Engineer: The starting design is a nanobody against ClpS, a bacterial adaptor protein of the ATP-dependent Clp protease.

Target sequence: MKTELFPHLETIGEPESDTATIERFDAIEDNFAKAGNGYRVLLYNDDHTEVDDVIKQIIKATQCSVDKAVQIMLEAHHKGRAICYRGAREKCQKVALVLREIRLQCEVDCD

Starting nanobody: EVQLVESGGGLVQPGGSLRLSCAASGYTSRLIYTGWYRQAPGKGREFVAAIYSLDYTKYADSVKGRFTISRDNSKNTVYLQMNSLRAEDTAVYYCAAEGYGSPGGIYWGQGTQVTVSS

In silico complex, binder last:
Amino acid sequence: MKTELFPHLETIGEPESDTATIERFDAIEDNFAKAGNGYRVLLYNDDHTEVDDVIKQIIKATQCSVDKAVQIMLEAHHKGRAICYRGAREKCQKVALVLREIRLQCEVDCD
Amino acid sequence: EVQLVESGGGLVQPGGSLRLSCAASGYTSRLIYTGWYRQAPGKGREFVAAIYSLDYTKYADSVKGRFTISRDNSKNTVYLQMNSLRAEDTAVYYCAAEGYGSPGGIYWGQGTQVTVSS
């Protein structure tokens, strides 16, 4: 079952005290950790990095499209974290190093 | 810490066009998107369009091909060009924006009325 990647855009509450809260997020969709090692990079949200810089760094680190980078950031925003890459351990470590160049918080762990 | 002010609403005939503006002030560098929602009388608020980093855009299916969202960073302003307007587009249009990673909901403008009527 596919979950829409921008659910906050489809459902919104009243303008008063209600905040439109997104219940579902689509995960980052690659050909899952078929790369054999089953590692992943988790990106955490933060409260200080400029949004354009976050997007550009995700693209730099993972070589994904702008569309995918926005999806990753939205998931991290709404869920606190997002999987931004899956693959072999060494590649995941390199992805994390690139994200950390601008102090983004991330982890490498087994998928 | 972000204020949004809409303008450009009005009365227009079916098939006509309007351009809405949303001027933003305050700390805008952490906004995930700026976009438009609308609410017709007696109905819930629904998504219309949004613009993200690197000019990535999304539209509701009901407005694709007729509405275009764009941004002028020098004026800190987001525009909604509405073409081929229909009676069902009649609503109050709200500018909205959401800040990344901070506590807080959506920033809302005051709304601007769009009425499509013969």

With residues numbered sequentially along each chain, how does it sit?

Analyst: In CDR1, Arg30 reaches the target's Asp46 loop, and Ile32 rests on target Met73, Leu74 and His77. CDR2 lies against the helical stretches carrying target Asp52, Ile55, Val66 and Val70. From CDR3, Glu98, Tyr100 and Gly101 converge on target His77. All structures here are computed rather than measured, and each effect comes from comparing predicted interfaces.

Engineer: The first variant pairs R30N with G99S. Arg30 forms a salt bridge with target Asp46 and hydrogen-bonds to that loop's backbone, while Gly99 grazes target His77. Does the pair impair predicted binding?

Analyst: No, predicted binding is left intact, and the starting design remains the baseline. Asn30 gives up the loop for target Glu50 and the Val51 backbone, which binder Ser29 releases. Binder Glu98 gains a hydrogen bond to target His78, so gains may offset losses.

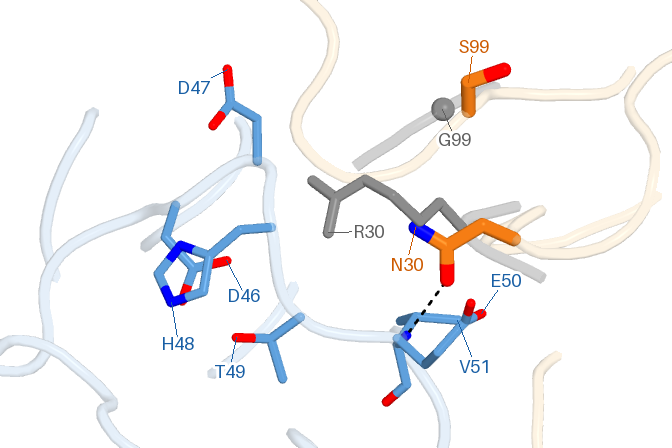
R30N and G99S near target Asp46, Glu50 and Val51, with old side chains gray, new ones orange and target residues blue. Throughout, dashed lines are the polar contacts of just the one model drawn; the text goes by what most predictions agree on, which may be fewer bonds.

Engineer: CDR3's Gly105 has no steady target contact. Is the G105L variant expected to bind less well than the baseline?

Analyst: No, it is expected to bind better, and it becomes the baseline. Leu105 makes no steady contact either, but binder Pro103 now leans on target His77, and binder Ser53 on target Asp52. Replacing a flexible glycine may steady CDR3.

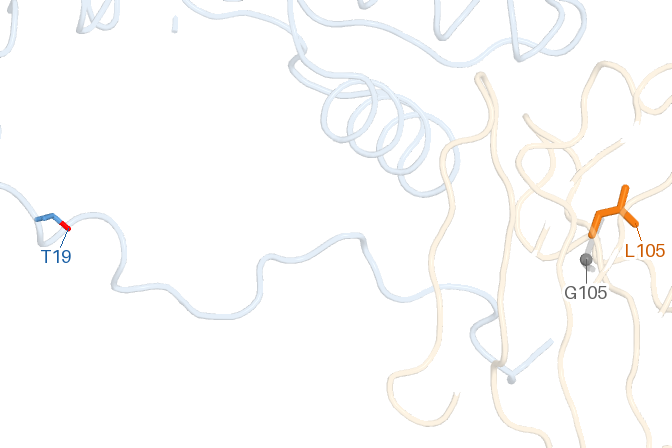
G105L with target Thr19.

Engineer: Ser29 touches target Glu50 and bonds backbone to backbone with Val51. Tyr100 sits among target Asn45, Val51, Met73 and His77. What consequence do S29T and Y100K have?

Analyst: Predicted binding becomes much weaker. The pose shifts, Thr29 loses the backbone bond, and Lys100 turns toward the target's Asp46 backbone, while binder Arg30 loses its salt bridge. A slender, charged lysine probably fills the ring's partly nonpolar site poorly, though Thr29 may share the blame.

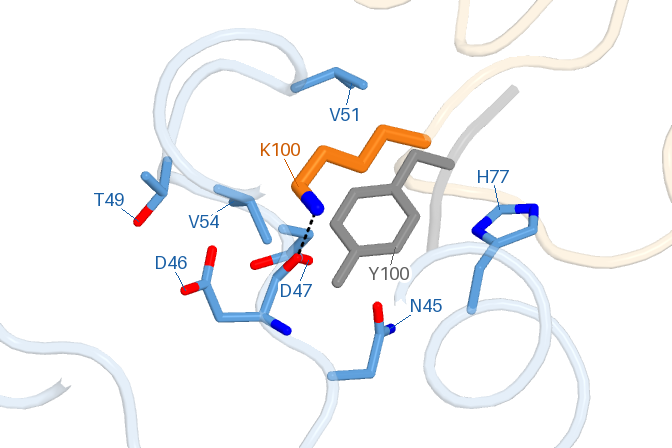
Y100K with target Asn45, Asp46, Val51 and His77.

Engineer: CDR2's Ser53 hydrogen-bonds to target Asp52 and touches Ile55. Is S53E an upgrade?

Analyst: No, it's a large predicted downgrade, with no reliable docking found. Glutamate likely puts extra bulk and a negative charge beside an aspartate that previously accepted serine's hydrogen bond.

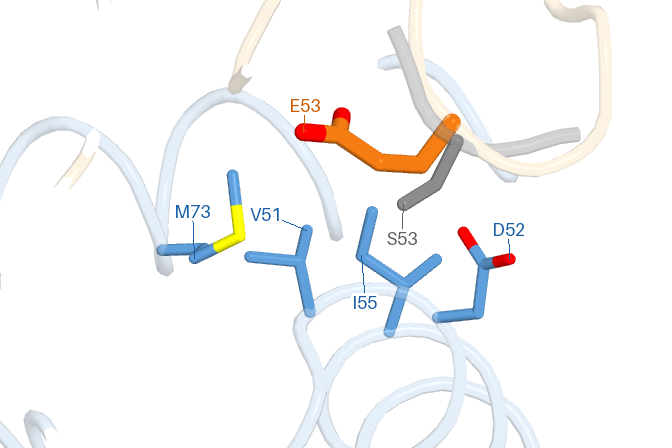
S53E with target Val51, Asp52 and Ile55.

Engineer: Ser102 in CDR3 only brushes target His77. Does S102N impair modelled binding?

Analyst: No, modelled binding holds, and the baseline stays. The pose moves, but Asn102 brushes the same histidine, suggesting that this side chain contributes little.

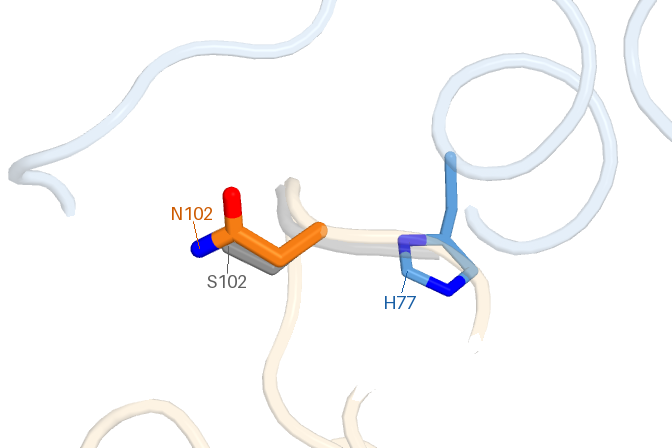
S102N beside target His77.

Engineer: Leu31 grazes target Val51, and Gly104 grazes target Met1. Should L31F with G104N be expected to bind less well?

Analyst: Yes, weaker binding is predicted. The pose shifts, with Phe31 still hardly reaching Val51 and Asn104 skimming target Ala20 and Thr21. Such faint contacts don't explain the decline or identify which substitution causes it.

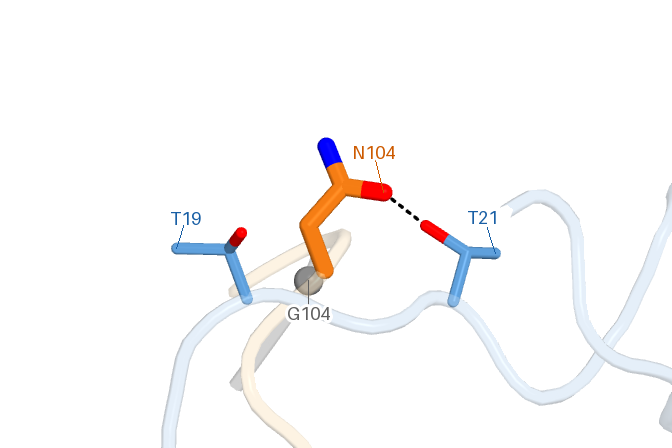
G104N with target Thr19 and Thr21.

Engineer: Pro103 rests against target His77. What does P103N do to predicted binding?

Analyst: It leaves predicted binding about unchanged and isn't kept. In a shifted pose, the backbones of binder Asn103 and Ser102 hydrogen-bond to target Asp47, perhaps compensating for the proline's lost packing.

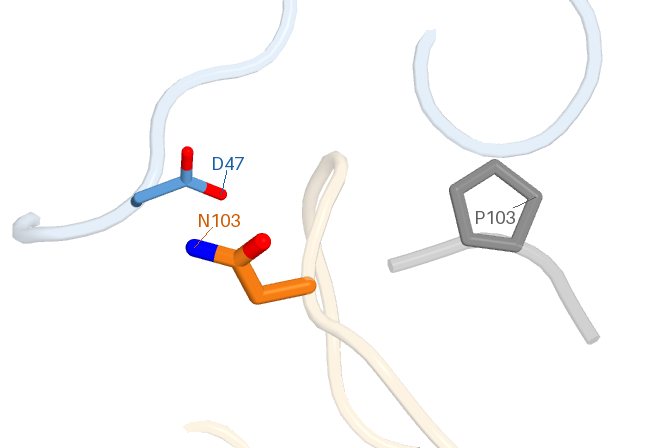
P103N with target Asp47.

Engineer: Gly101 hydrogen-bonds through its backbone to target His77. Is G101H an upgrade?

Analyst: No, it's a steep downgrade in the prediction, which yields no trustworthy pose. Glycine allows close approaches and unusual backbone angles, and a side chain here may prevent either.

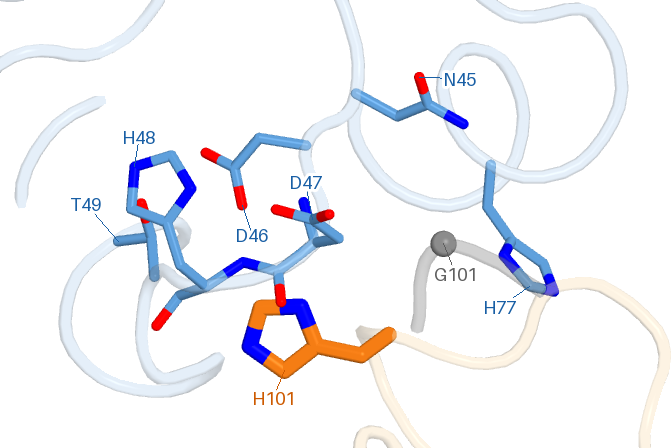
G101H with target Asn45, Asp46 and His77.

Engineer: Ile32 lies on target Met73, Leu74 and His77. Tyr56 covers target Val66 and Asp67, hydrogen-bonding to the latter. Do I32N and Y56R impair predicted binding?

Analyst: Yes, predicted binding is severely impaired, and the complex has no dependable arrangement. Asparagine seems ill-suited to a greasy helix face, and arginine, though it could pair with Asp67, lacks tyrosine's ring. Their separate effects are unknown.

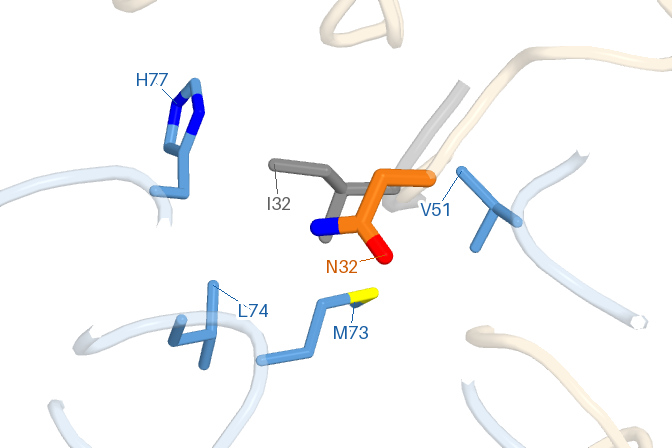
I32N with target Met73, Leu74 and His77.

Engineer: In CDR2, Tyr52 currently contacts target Val70, while Lys58 just reaches target Leu9. Is weaker binding expected from Y52F with K58E?

Analyst: No, better binding is expected, and both enter the baseline. Phe52 nestles against target Phe6, Leu9 and Val70, and Glu58 meets target His8 and Leu9. Binder Tyr33 also gains target Phe6, although binder Tyr56 loses its hydrogen bond. Dropping a hydroxyl plausibly suits this nonpolar cluster, but either substitution could supply the gain.

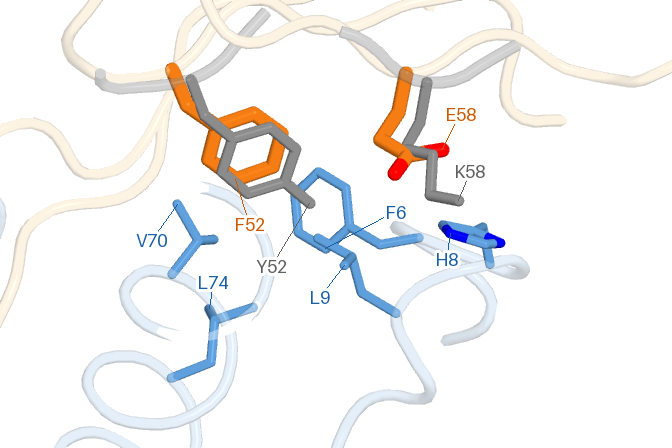
Y52F and K58E with target Phe6, His8, Leu9 and Val70.

Engineer: Leu31 has its faint contact with target Val51, and Gly101 its backbone bond to target His77. What follows from L31I with G101E?

Analyst: Computed binding becomes far weaker, and no convincing pose emerges. Ile31 may contribute, but histidine and glutamate at 101 now both accompany a lost pose, which fits a need for glycine there.

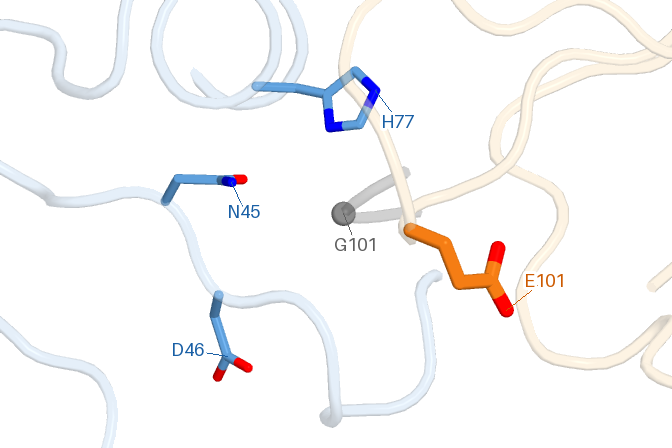
G101E with target Asn45, Asp46 and His77.

Engineer: Binder Tyr33 and Ala50 both press on target Phe6. Is Y33F with A50V an upgrade?

Analyst: No, it's a major predicted downgrade. Both leave Phe6: Phe33 contacts target Leu9 and Ile12, and Val50 scarcely reaches Leu9. Binder Glu58 trades target His8 and Leu9 for Phe6. The bulkier valine or missing hydroxyl may reseat the target's N-terminal segment, so added hydrophobicity isn't automatically useful.

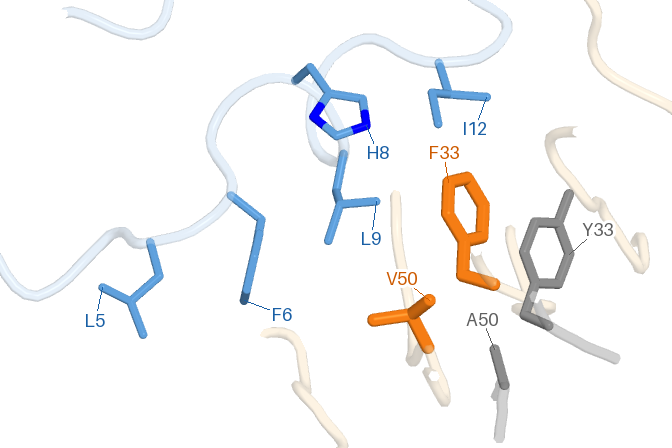
Y33F and A50V with target Phe6, Leu9 and Ile12.

Engineer: Ser29 has target Glu50 and the Val51 backbone as partners, while Leu105 has no steady ones. Do S29G and L105Y impair modelled binding?

Analyst: No, they improve predicted binding and form the new baseline. Gly29 keeps the backbone bond, and binder Tyr27 now packs against and hydrogen-bonds to target Glu50, although binder Glu58 leaves target His8 and Leu9. Removing serine's side chain may make room for Tyr27. Tyr105 makes no steady contact but could help indirectly.

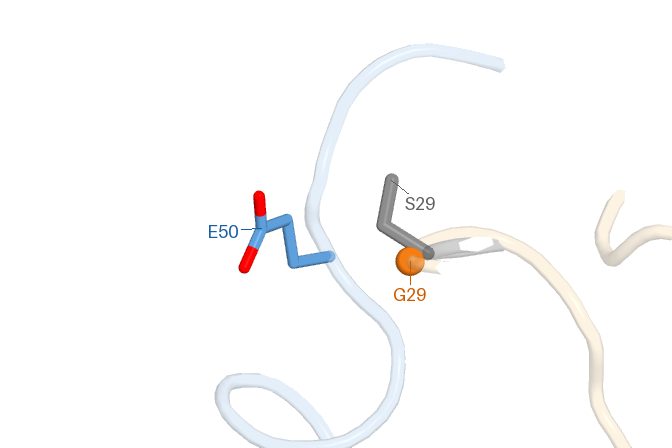
S29G beside target Glu50.

Engineer: Phe52 now contacts target Phe6, Val70 and Leu74, and Glu58 also touches Phe6. Should F52S with E58R be expected to bind less well?

Analyst: Yes, much weaker binding is predicted. Ser52 has no lasting contact, Arg58 moves to target Pro7, and the shifted pose costs binder Arg30 its salt bridge. Emptying the ring's hydrophobic site is the likeliest cause, though the charge reversal could matter too.

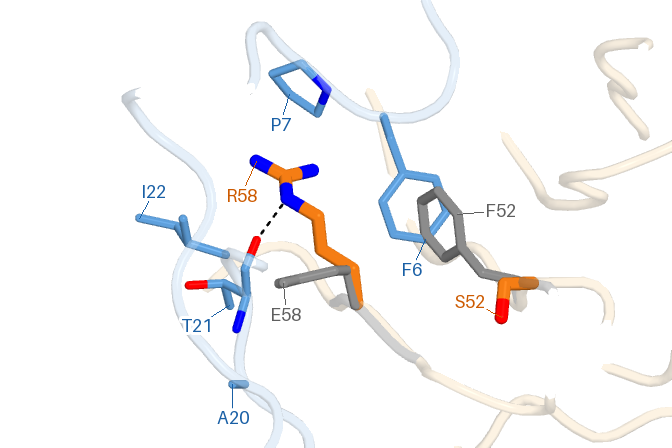
F52S and E58R with target Phe6 and Pro7.

Engineer: In CDR1, neither Thr28 nor Thr34 steadily touches the target. What consequence do T28I and T34M have?

Analyst: Essentially none for predicted binding, so the baseline stands. Ile28 and Met34 also stay clear of the target, presumably leaving their added nonpolar surface nothing on it to cover.

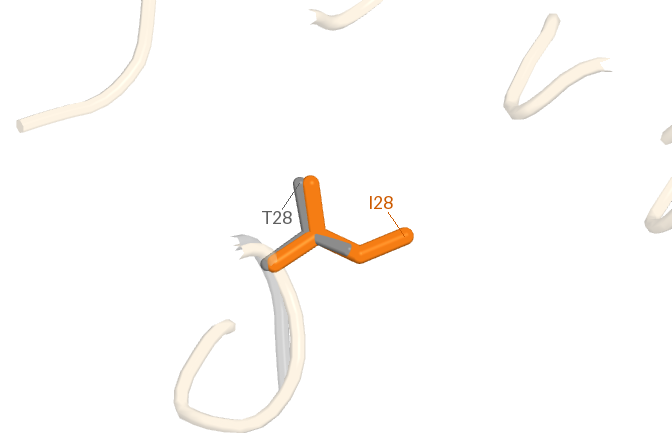
T28I, with no target residue close enough to draw.

Engineer: Ser53 still hydrogen-bonds to target Asp52 and contacts Ile55. Is S53D an upgrade?

Analyst: No, it's a large computed downgrade, without a credible pose. The shorter acid fares like glutamate, which points to repulsion from Asp52 and loss of a hydrogen-bond donor more than to length.

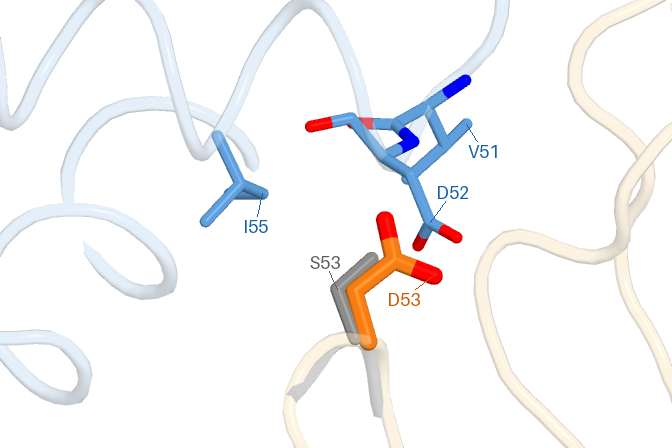
S53D with target Val51, Asp52 and Ile55.

Engineer: Thr28 is clear of the target, and Ser102 skims target His77. Does combining T28I with S102N impair predicted binding?

Analyst: No, predicted binding stays level, and neither is carried forward. Both positions keep their marginal roles, consistent with their earlier tolerance. Binder framework Tyr37 picks up target Leu5, without apparent benefit.

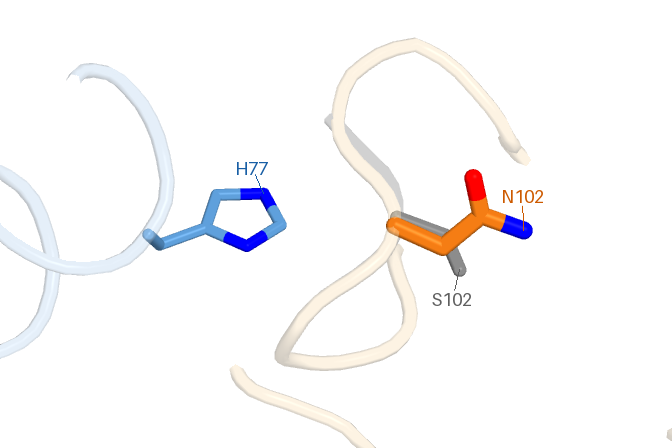
S102N next to target His77.

Engineer: Tyr33 now only grazes target Phe6, and Leu54 rests on target Val66. Is weaker binding expected with Y33V and L54I?

Analyst: Yes, far weaker binding is expected, with no reliable placement. Both introduce branching next to the backbone, which might distort the loops. Both variants lacking Tyr33 fare badly, hinting at a supporting role, but neither isolates it.

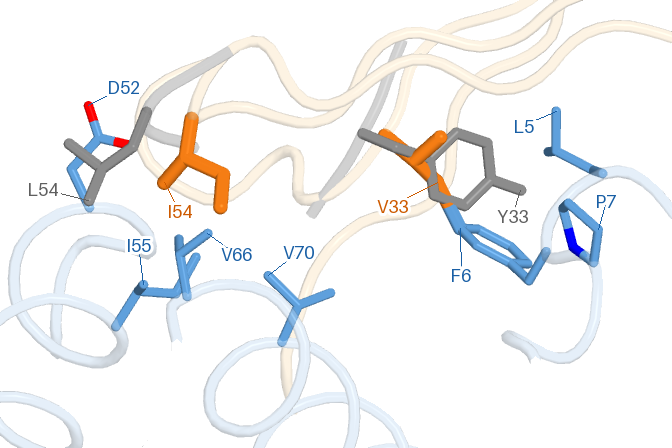
Y33V and L54I with target Phe6, Ile55 and Val66.

Engineer: Leu31 still skims target Val51, and Tyr100 spans target Asn45, Val51, Met73 and His77. What results from L31H with Y100L?

Analyst: Predicted binding becomes much weaker. His31 has no steady contact and Leu100 retains only Val51, while binder Gly29 and Arg30 each lose a hydrogen bond to the target's backbone. Like lysine, leucine probably cannot replace the ring's reach, though His31 may also disturb CDR1.

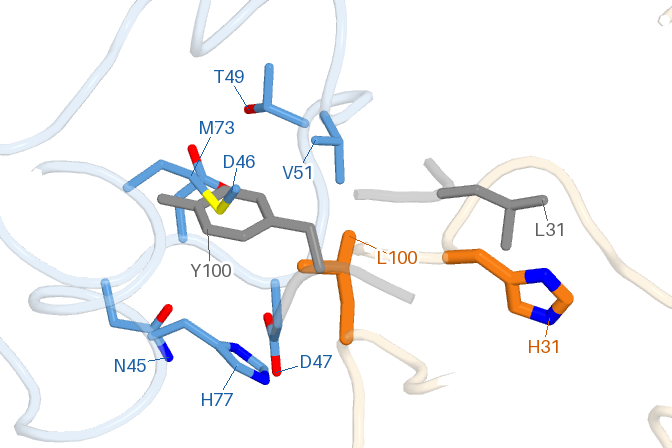
L31H and Y100L with target Asn45, Val51, Met73 and His77.

Engineer: Which design comes out best overall?

Analyst: The one carrying S29G, Y52F, K58E and G105Y, the last reached by way of leucine. It has a confidently modelled interface and is predicted to bind far better than the start.

Final nanobody: EVQLVESGGGLVQPGGSLRLSCAASGYTGRLIYTGWYRQAPGKGREFVAAIFSLDYTEYADSVKGRFTISRDNSKNTVYLQMNSLRAEDTAVYYCAAEGYGSPGYIYWGQGTQVTVSS

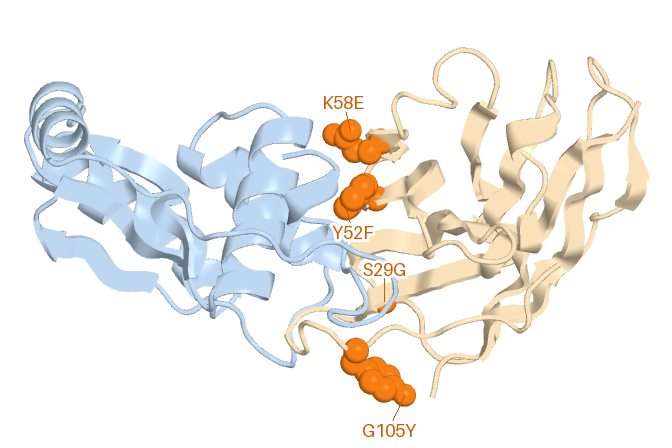
The whole final complex, with the target pale blue, the binder pale orange and side chains differing from the start as orange spheres.

Engineer: What does this target want from a binder?

Analyst: The predictions favor hydrophobic cover for its helices, from binder Ile32 on target Met73 and Leu74, Phe52 between target Phe6, Val70 and Leu74, and Leu54 and Tyr56 on target Val66. Around target His77, they favor a broad aromatic at binder position 100, glycine at 101 and Glu98's hydrogen bond. Target Asp52 suits a small neutral donor like binder Ser53.

The favored design also has binder Gly29 bonded to the target's Val51 backbone, Tyr27 on target Glu50, and Arg30 at target Asp46, although that salt bridge appears replaceable. A large residue at binder position 105 seems to help indirectly, while 28, 34, 99, 102 and 103 tolerate the substitutions tried.

The predictions argue against acids at binder position 53 and against replacing Gly101. With less certainty, since those substitutions come in pairs, they also disfavor losing the rings at 33, 52 and 100, making 32 polar, or altering Leu31 and Ala50.